The target is a PqqD family protein from Candidatus Schekmanbacteria, or possibly one domain of it. Its binding site combines beta strands, an acidic turn and a partly hydrophobic patch where the strands meet helices.

Target sequence: MLNNESIVEKNPSILCTELDNEAVLLDLETKCYYGLNEVALQIWNLINGTRKINSIAENICKLFEVAPEKALGSVTKLVKEFEDNGLVTVKSSSGNKPE

The binder is a nanobody, which starts as: EVQLVESGGGTVQPGGSLRLSCEVSGTSVSDNRMGWDRQAPGKQRELVATILSDGRTFYADSVKGRFAISRDKDKNTVYLEMNNLKPEDTAVYYCDVTIINSDGMMGKQSWGQGTQVTVSS

Structure prediction before any mutation:
């Protein structure tokens, strides 16, 4: 289950094509395409295999000047959606050592 | 349910022109990201042209200056004007839509059944 301490990494088979501040993700294995709006692209770009969800949310909060609880909720919801579609995987759900 | 029906494909000589149409039902072409993709035999599907909900357009490098995407809100139709066609443009062309809900951030893309474009040398 995702939580504030969870660390996620991108599935390496996902290609990202940026359209200005939006994007299209292509999953080379499933051949599914996904559209990302501006906020989603920024969240996607912050996933690096070492950042916790809480850290991603702090960055989003600063970038878009939104309430911290709203940023955390949006990041968690989107990362869950990424995971459900196989776009990311969870490395660690707590403060254990990330790779 | 969203449905996308492509038409306007055909066979044309190099240097020729075609206009593809995509009739859309179940959603508005002006509220969503619309686009065209193509797939040639033995190749991966590629994004050709995209029009964002705000009207900004994007094109694959291979078609820039030759292709133009547009939409008609009244007919709920998306077009692809293809000029100066080349044999390498031969492919099945698919209209696509991406719906991102107002409170959402990501949407899965859907396609129609495709229309064949053949540029014979």
């Amino acid at each position: 289950m995702l939580n504030n301490e969870s660390i996620v990494e991108k599935n390496p088979s996902i290609l990202c094509t940026e359209l200005d501040n939006e994007a299209v993700l292509l999953d080379l294995e499933t051949k599914c395409y996904y559209g990302l709006n501006e906020v989603a692209l920024q969240i996607w770009n912050l996933i690096n295999g070492t950042r916790k969800i809480n850290s991603i949310a702090e960055n989003i909060c600063k970038l878009f000047e939104v309430a911290p609880e709203k940023a955390l909720g949006s990041v968690t919801k989107l990362v869950k959606e990424f995971e459900d579609n196989g776009l990311v995987t969870v490395k660690s759900s707590s403060g254990n050592k990330p790779e | 349910e969203v449905q996308l029906v492509e038409s306007g494909g055909g066979t044309v000589q190099p240097g020729g022109s075609l206009r593809l149409s995509c009739e859309v039902s179940g959603t508005s072409v002006s509220d969503n990201r619309m686009g065209w993709d193509r797939q040639a035999p033995g190749k991966q599907r590629e994004l050709v042209a995209t029009i964002l909900s705000d009207g900004r357009t994007f094109y694959a490098d291979s078609v820039k200056g030759r292709f133009a995407i547009s939409r008609d809100k009244d007919k709920n139709t998306v077009y692809l004007e293809m000029n100066n066609l080349k044999p390498e443009d031969t492919a099945v062309y698919y209209c696509d839509v991406t719906i991102i809900n107002s409170d959402g951030m990501m949407g899965k893309q859907s396609w129609g059944q495709g229309t064949q474009v053949t540029v014979s040398s």

All structures and binding effects here are predicted by computer rather than measured at the bench. Numbering is sequential along each chain and follows no antibody scheme.

The binder's CDR3 loop runs alongside a target strand, making backbone hydrogen bonds to Tyr33, Gly35 and Asn37. CDR1 and CDR2 meet the region around target Asp20 and Glu22. Each mutant carries substitutions in the binder and is compared with the template, the best design so far.

Q: What does Leu52Pro do in CDR2?

A: It makes binding far less likely, by the model. Leu52 rests against target Glu22, and with proline no reliable complex emerges. Proline lacks an amide hydrogen and restricts the backbone, so it may distort the loop.

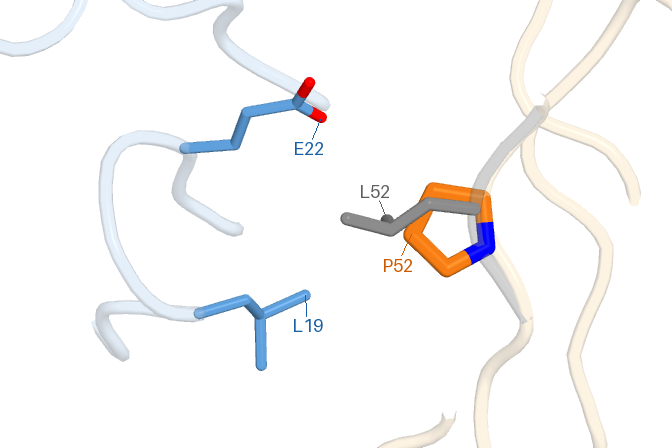
Leu52Pro overlaid on the template's pose near target Leu19 and Glu22, with the old side chain gray, the new one orange and target residues blue. In every panel, a dashed line is a polar contact in that particular model; the text goes by what most predictions agree on, which may be fewer bonds.

Q: How about Gly107Ile with Lys108Leu in CDR3?

A: Predicted binding is much less likely. Gly107 pairs with the backbone of target Gly35, while Lys108 lies against target Cys32 and Tyr34. The mutant cannot be placed with confidence, perhaps because a branched side chain crowds the paired strands.

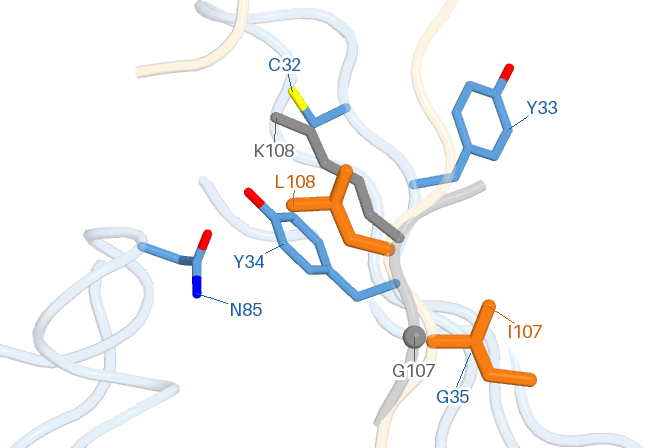
Gly107Ile and Lys108Leu beside target Cys32 through Gly35.

Q: What happens with Gly104Asn and Lys108Trp?

A: The model rates this CDR3 mutant far less likely to bind and settles on no pose. The template's Gly104 backbone hydrogen-bonds to target Asn37. Lost flexibility there, or a bulky ring beside target Cys32 and Tyr34, could be responsible.

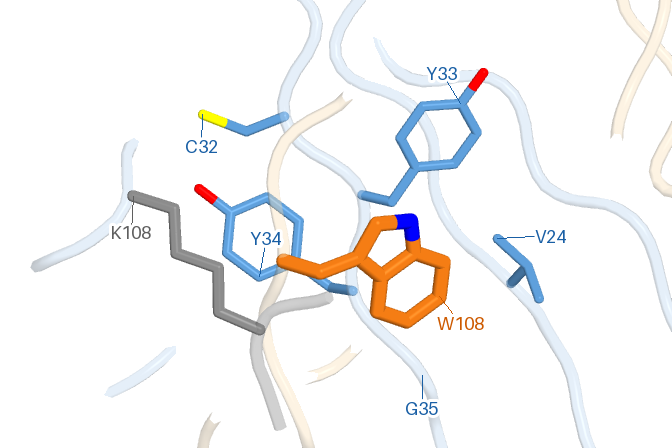
Lys108Trp with target Val24 and Cys32 through Gly35.

Q: And Met106Val together with Gln109Leu?

A: The modelled chance of binding drops sharply. In CDR3, Met106 nestles among target Tyr34, Leu36, Glu81, Phe82 and Leu87, and Gln109 pairs with target Tyr33. Valine may be too short for methionine's pocket, though there is no dependable structure to check.

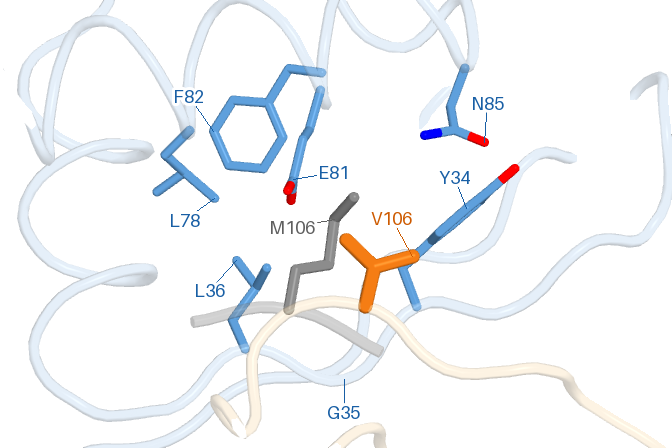
Met106Val among target Tyr34, Leu36, Glu81 and Phe82.

Q: What if CDR2 takes the aromatic substitutions Leu52Phe and Arg56Tyr?

A: Binding is predicted to be far less likely, and the pose is uncertain. Arg56 forms a salt bridge with target Asp20, which neutral tyrosine cannot reproduce. Phenylalanine also adds bulk near target Glu22, so either change may contribute.

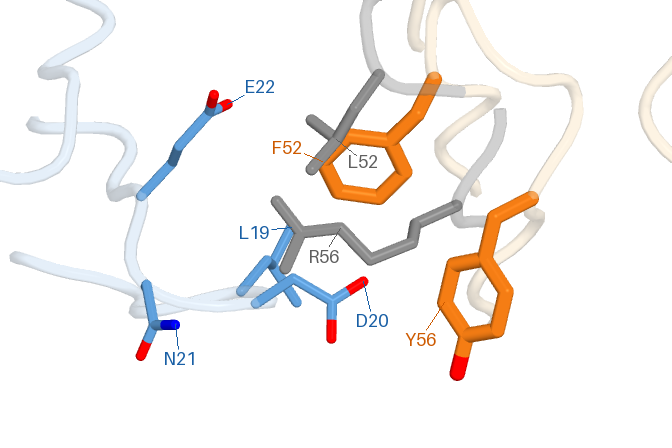
Leu52Phe and Arg56Tyr near target Leu19 through Glu22.

Q: How does Leu52His with Gly107Trp fare?

A: This mutant is much less likely to bind, by the model. His52 loses leucine's contact with target Glu22. Trp107 keeps the backbone bond to target Gly35 and leans on Tyr33 through Gly35, but the binder shifts.

New contacts appear on the target's helix, including a salt bridge from binder Asp103 to Lys77. Meanwhile, binder Arg33 lets go of target Glu22 and Ala23, and framework Arg45 loses its hydrogen bond to target Tyr33. The gains apparently do not cover the losses.

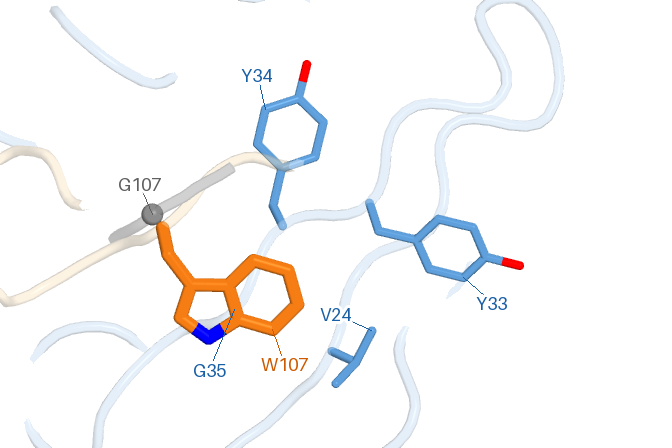
Gly107Trp beside target Val24, Tyr33, Tyr34 and Gly35.

Q: What comes of Met105Pro and Gly107Ser in CDR3?

A: Computed binding becomes far less likely, with no clear docking position. Met105 bonds to the backbone of target Asn37 and touches target Val39, Ser74 and Leu78. Proline can neither donate a backbone hydrogen bond nor reach as far, a plausible cause, although serine may share the blame.

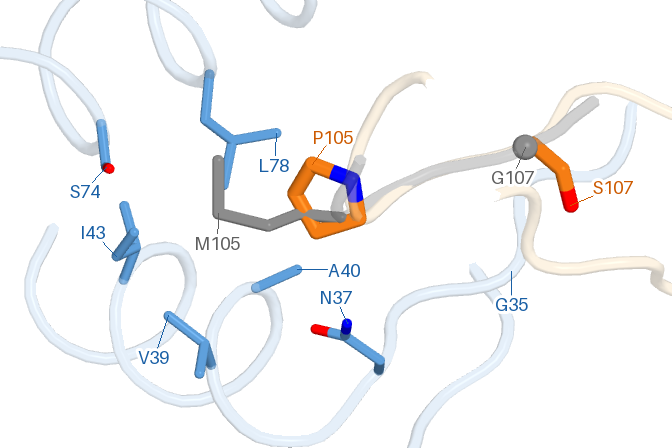
Met105Pro and Gly107Ser with target Gly35, Asn37, Val39, Ser74 and Leu78.

Q: What does Thr50Pro do at the start of CDR2?

A: The mutant is more likely to bind, by the model, and becomes the template. Threonine and proline both sit against target Leu19, so the contacts do not explain the gain. A nonpolar ring may simply suit that leucine better.

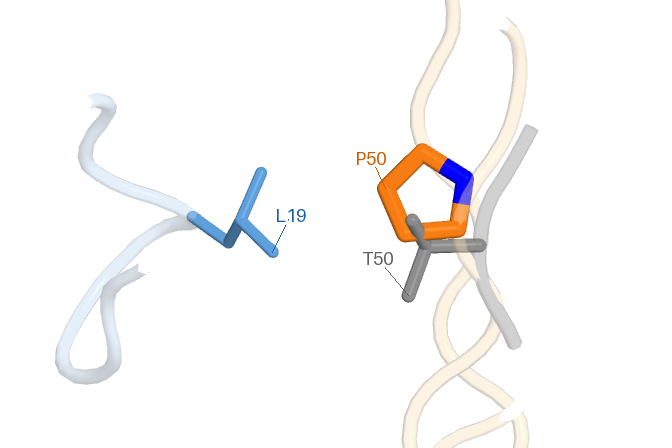
Thr50Pro next to target Leu19.

Q: How about adding a hydroxyl to CDR2 with Phe58Tyr?

A: The model finds it less likely to bind. Phe58 touches target Leu19 and Asp20, whereas tyrosine keeps only Leu19. The hydroxyl may fit awkwardly beside the turn.

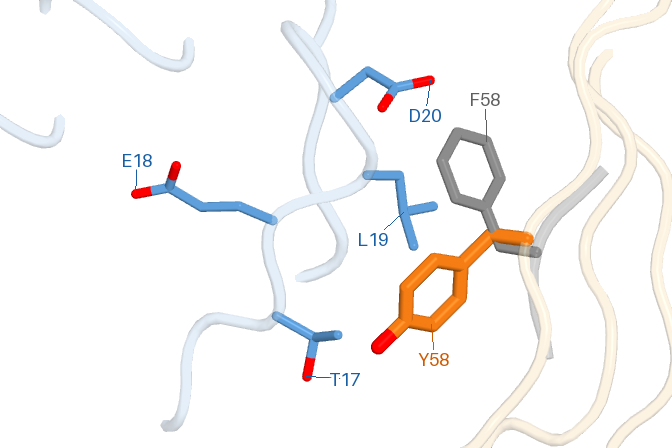
Phe58Tyr alongside target Thr17 through Asp20.

Q: What follows from Leu52Ala with Arg56Lys?

A: Binding is far less likely in the prediction, which yields no trustworthy pose. In this template Leu52 only grazes target Leu19 and Glu22, while Arg56 pairs with target Asp20 and hydrogen-bonds to Asn21. Lysine keeps the charge but lacks arginine's broad bonding tip, and alanine may leave a gap.

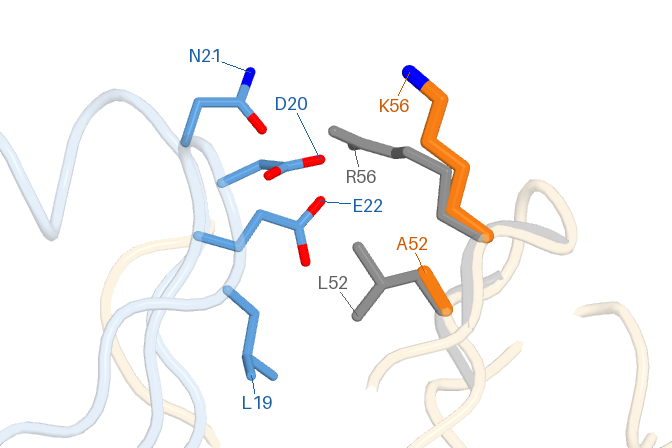
Leu52Ala and Arg56Lys overlaid on the template's pose, with target Leu19 through Glu22.

Q: What is the effect of Met106Leu alone?

A: By the model, it is far less likely to bind. Leucine still meets target Tyr34, Glu81, Phe82 and Leu87, but no longer Leu36. This suggests that the pocket needs methionine's slender reach as well as its hydrophobicity.

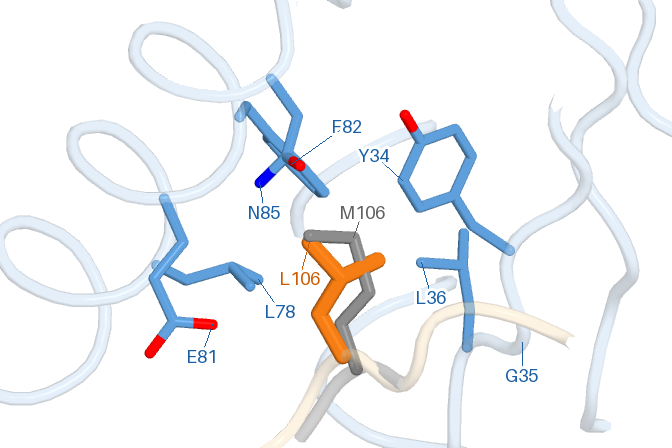
Met106Leu among target Tyr34, Leu36, Glu81 and Phe82.

Q: And Arg33Thr in CDR1, combined with Arg56Tyr?

A: The predicted likelihood of binding falls steeply. Binder Arg33 makes a salt bridge to target Glu22 and hydrogen-bonds to the backbone of target Ala23 and Leu36. The substitutions remove the positive partners of both Glu22 and Asp20, which may be why no convincing complex forms.

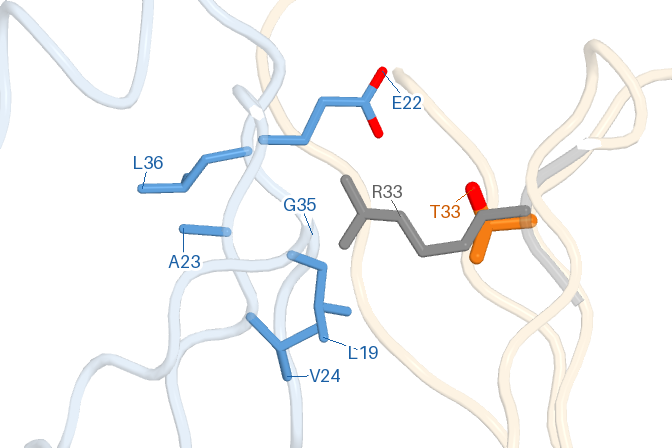
Arg33Thr facing target Glu22, Ala23 and Leu36.

Q: What about Arg33Ile by itself?

A: The model makes it much less likely to bind. Isoleucine trades arginine's polar bonds for contact with target Val24 and Tyr33, and the binder moves. Its Pro50 leaves target Leu19 for Tyr33, from which framework Arg45 detaches. Arg33 thus seems to hold the binder in register.

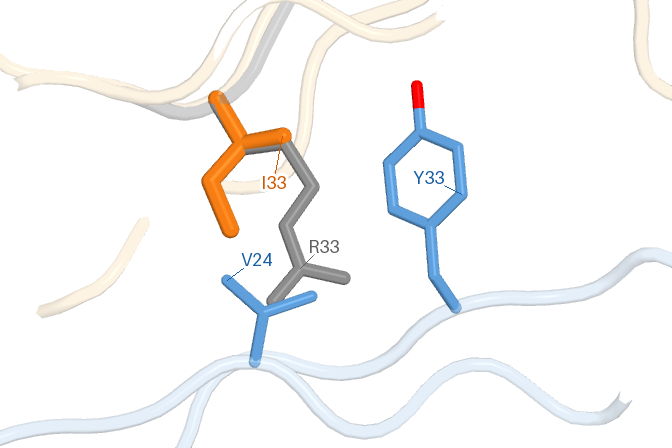
Arg33Ile near target Val24 and Tyr33, with the template overlaid on the mutant's pose.

Q: How do Gly104Leu and Gln109Lys fare in CDR3?

A: Together they make binding more likely, by the model, and both join Pro50 in the template. Gly104 only brushes target Asn37 in the preceding template, whereas leucine reaches Glu81 on the target's helix. Lys109 retains glutamine's backbone bond and packing with target Tyr33, though binder Arg45 stops leaning on that residue. The added helix contact may help, but neither substitution is tested alone.

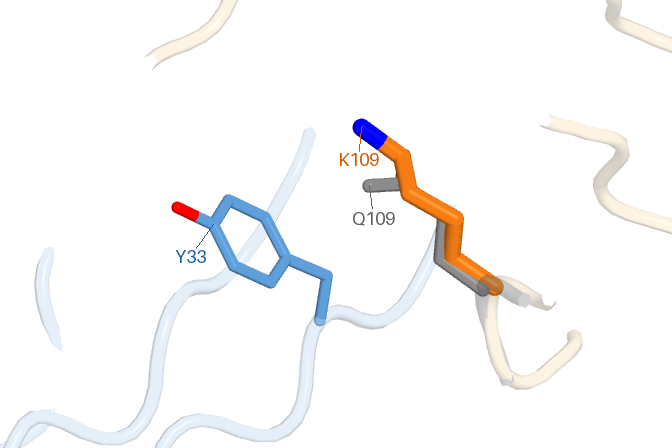
Gln109Lys beside target Tyr33.

Q: What happens with Arg33Asp and Phe58Leu?

A: Modelled binding is far less likely, and the pose is unresolved. Aspartate puts a negative charge where arginine pairs with target Glu22, probably causing repulsion. Leucine also offers target Leu19 and Asp20 less surface than phenylalanine does.

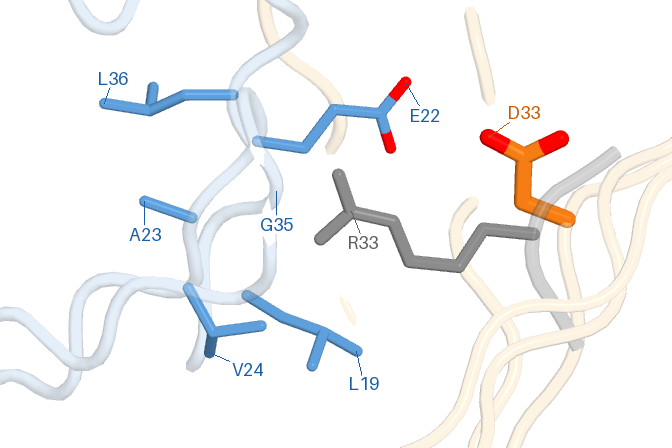
Arg33Asp with target Glu22, Ala23 and Leu36.

Q: What if Arg33Lys is paired with Leu52His?

A: This mutant is predicted to be much less likely to bind and has no reliable placement. Both original residues contact target Glu22. Lysine may be unable to bridge that acid and the target backbone as arginine does, but the histidine could also be at fault.

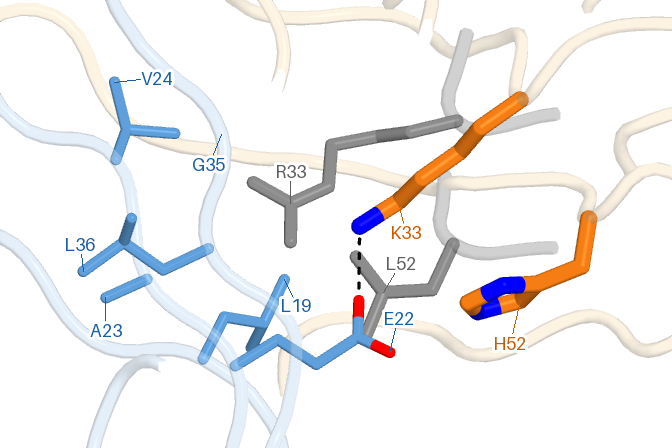
Arg33Lys and Leu52His near target Leu19, Glu22, Ala23 and Leu36.

Q: How about Arg56Asn in CDR2 with Thr98Tyr in CDR3?

A: The model judges binding far less likely and gives no firm pose. Asparagine is short and neutral, so it cannot keep the salt bridge to target Asp20. Thr98 just skims target Gly35, where tyrosine might crowd the paired strands.

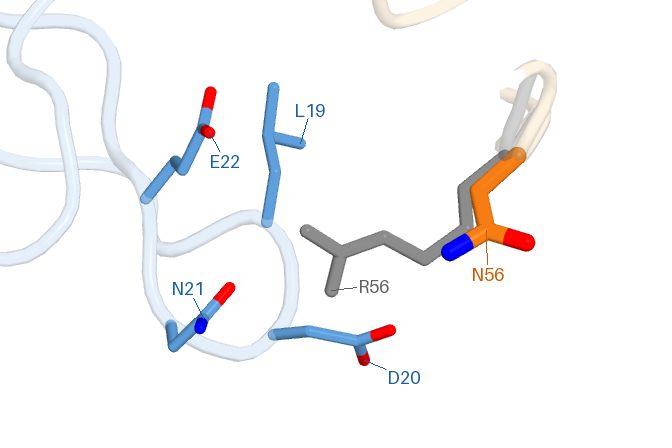
Arg56Asn overlaid on the template's pose, with target Leu19 through Glu22.

The best design overall carries Thr50Pro, Gly104Leu and Gln109Lys. By the model, it is far more likely to bind than the starting nanobody, and its interface is predicted with confidence.

Its sequence is: EVQLVESGGGTVQPGGSLRLSCEVSGTSVSDNRMGWDRQAPGKQRELVAPILSDGRTFYADSVKGRFAISRDKDKNTVYLEMNNLKPEDTAVYYCDVTIINSDLMMGKKSWGQGTQVTVSS

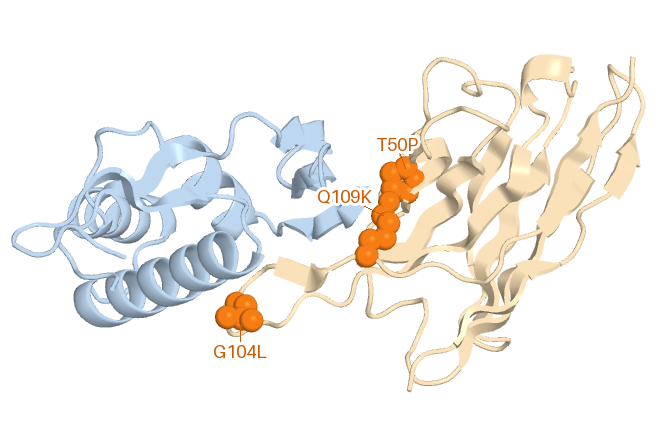
The whole final complex, with the target pale blue, the binder pale orange and side chains that differ from the start as orange spheres.

So what does this target want? At the acidic turn, the predictions favor arginines at binder positions 33 and 56, pairing with target Glu22 and Asp20 and adding hydrogen bonds nearby. Around them they favor nonpolar side chains: Pro50 and Phe58 against target Leu19, and Leu52 against target Glu22.

In CDR3, they favor backbone pairing from binder positions 105, 107 and 109 to target Asn37, Gly35 and Tyr33. Long, flexible Met105 and Met106 reach the hydrophobic surface beside the strand, Lys108 covers target Cys32 and Tyr34, and Leu104 with Lys109 is preferred as a pair.

The clearest things to avoid are isoleucine at binder position 33, leucine at 106, proline at 52 and, less severely, tyrosine at 58. Replacing Arg56, Met105, Gly107 or Lys108 also looks risky in the predictions, though that evidence comes only from double mutants.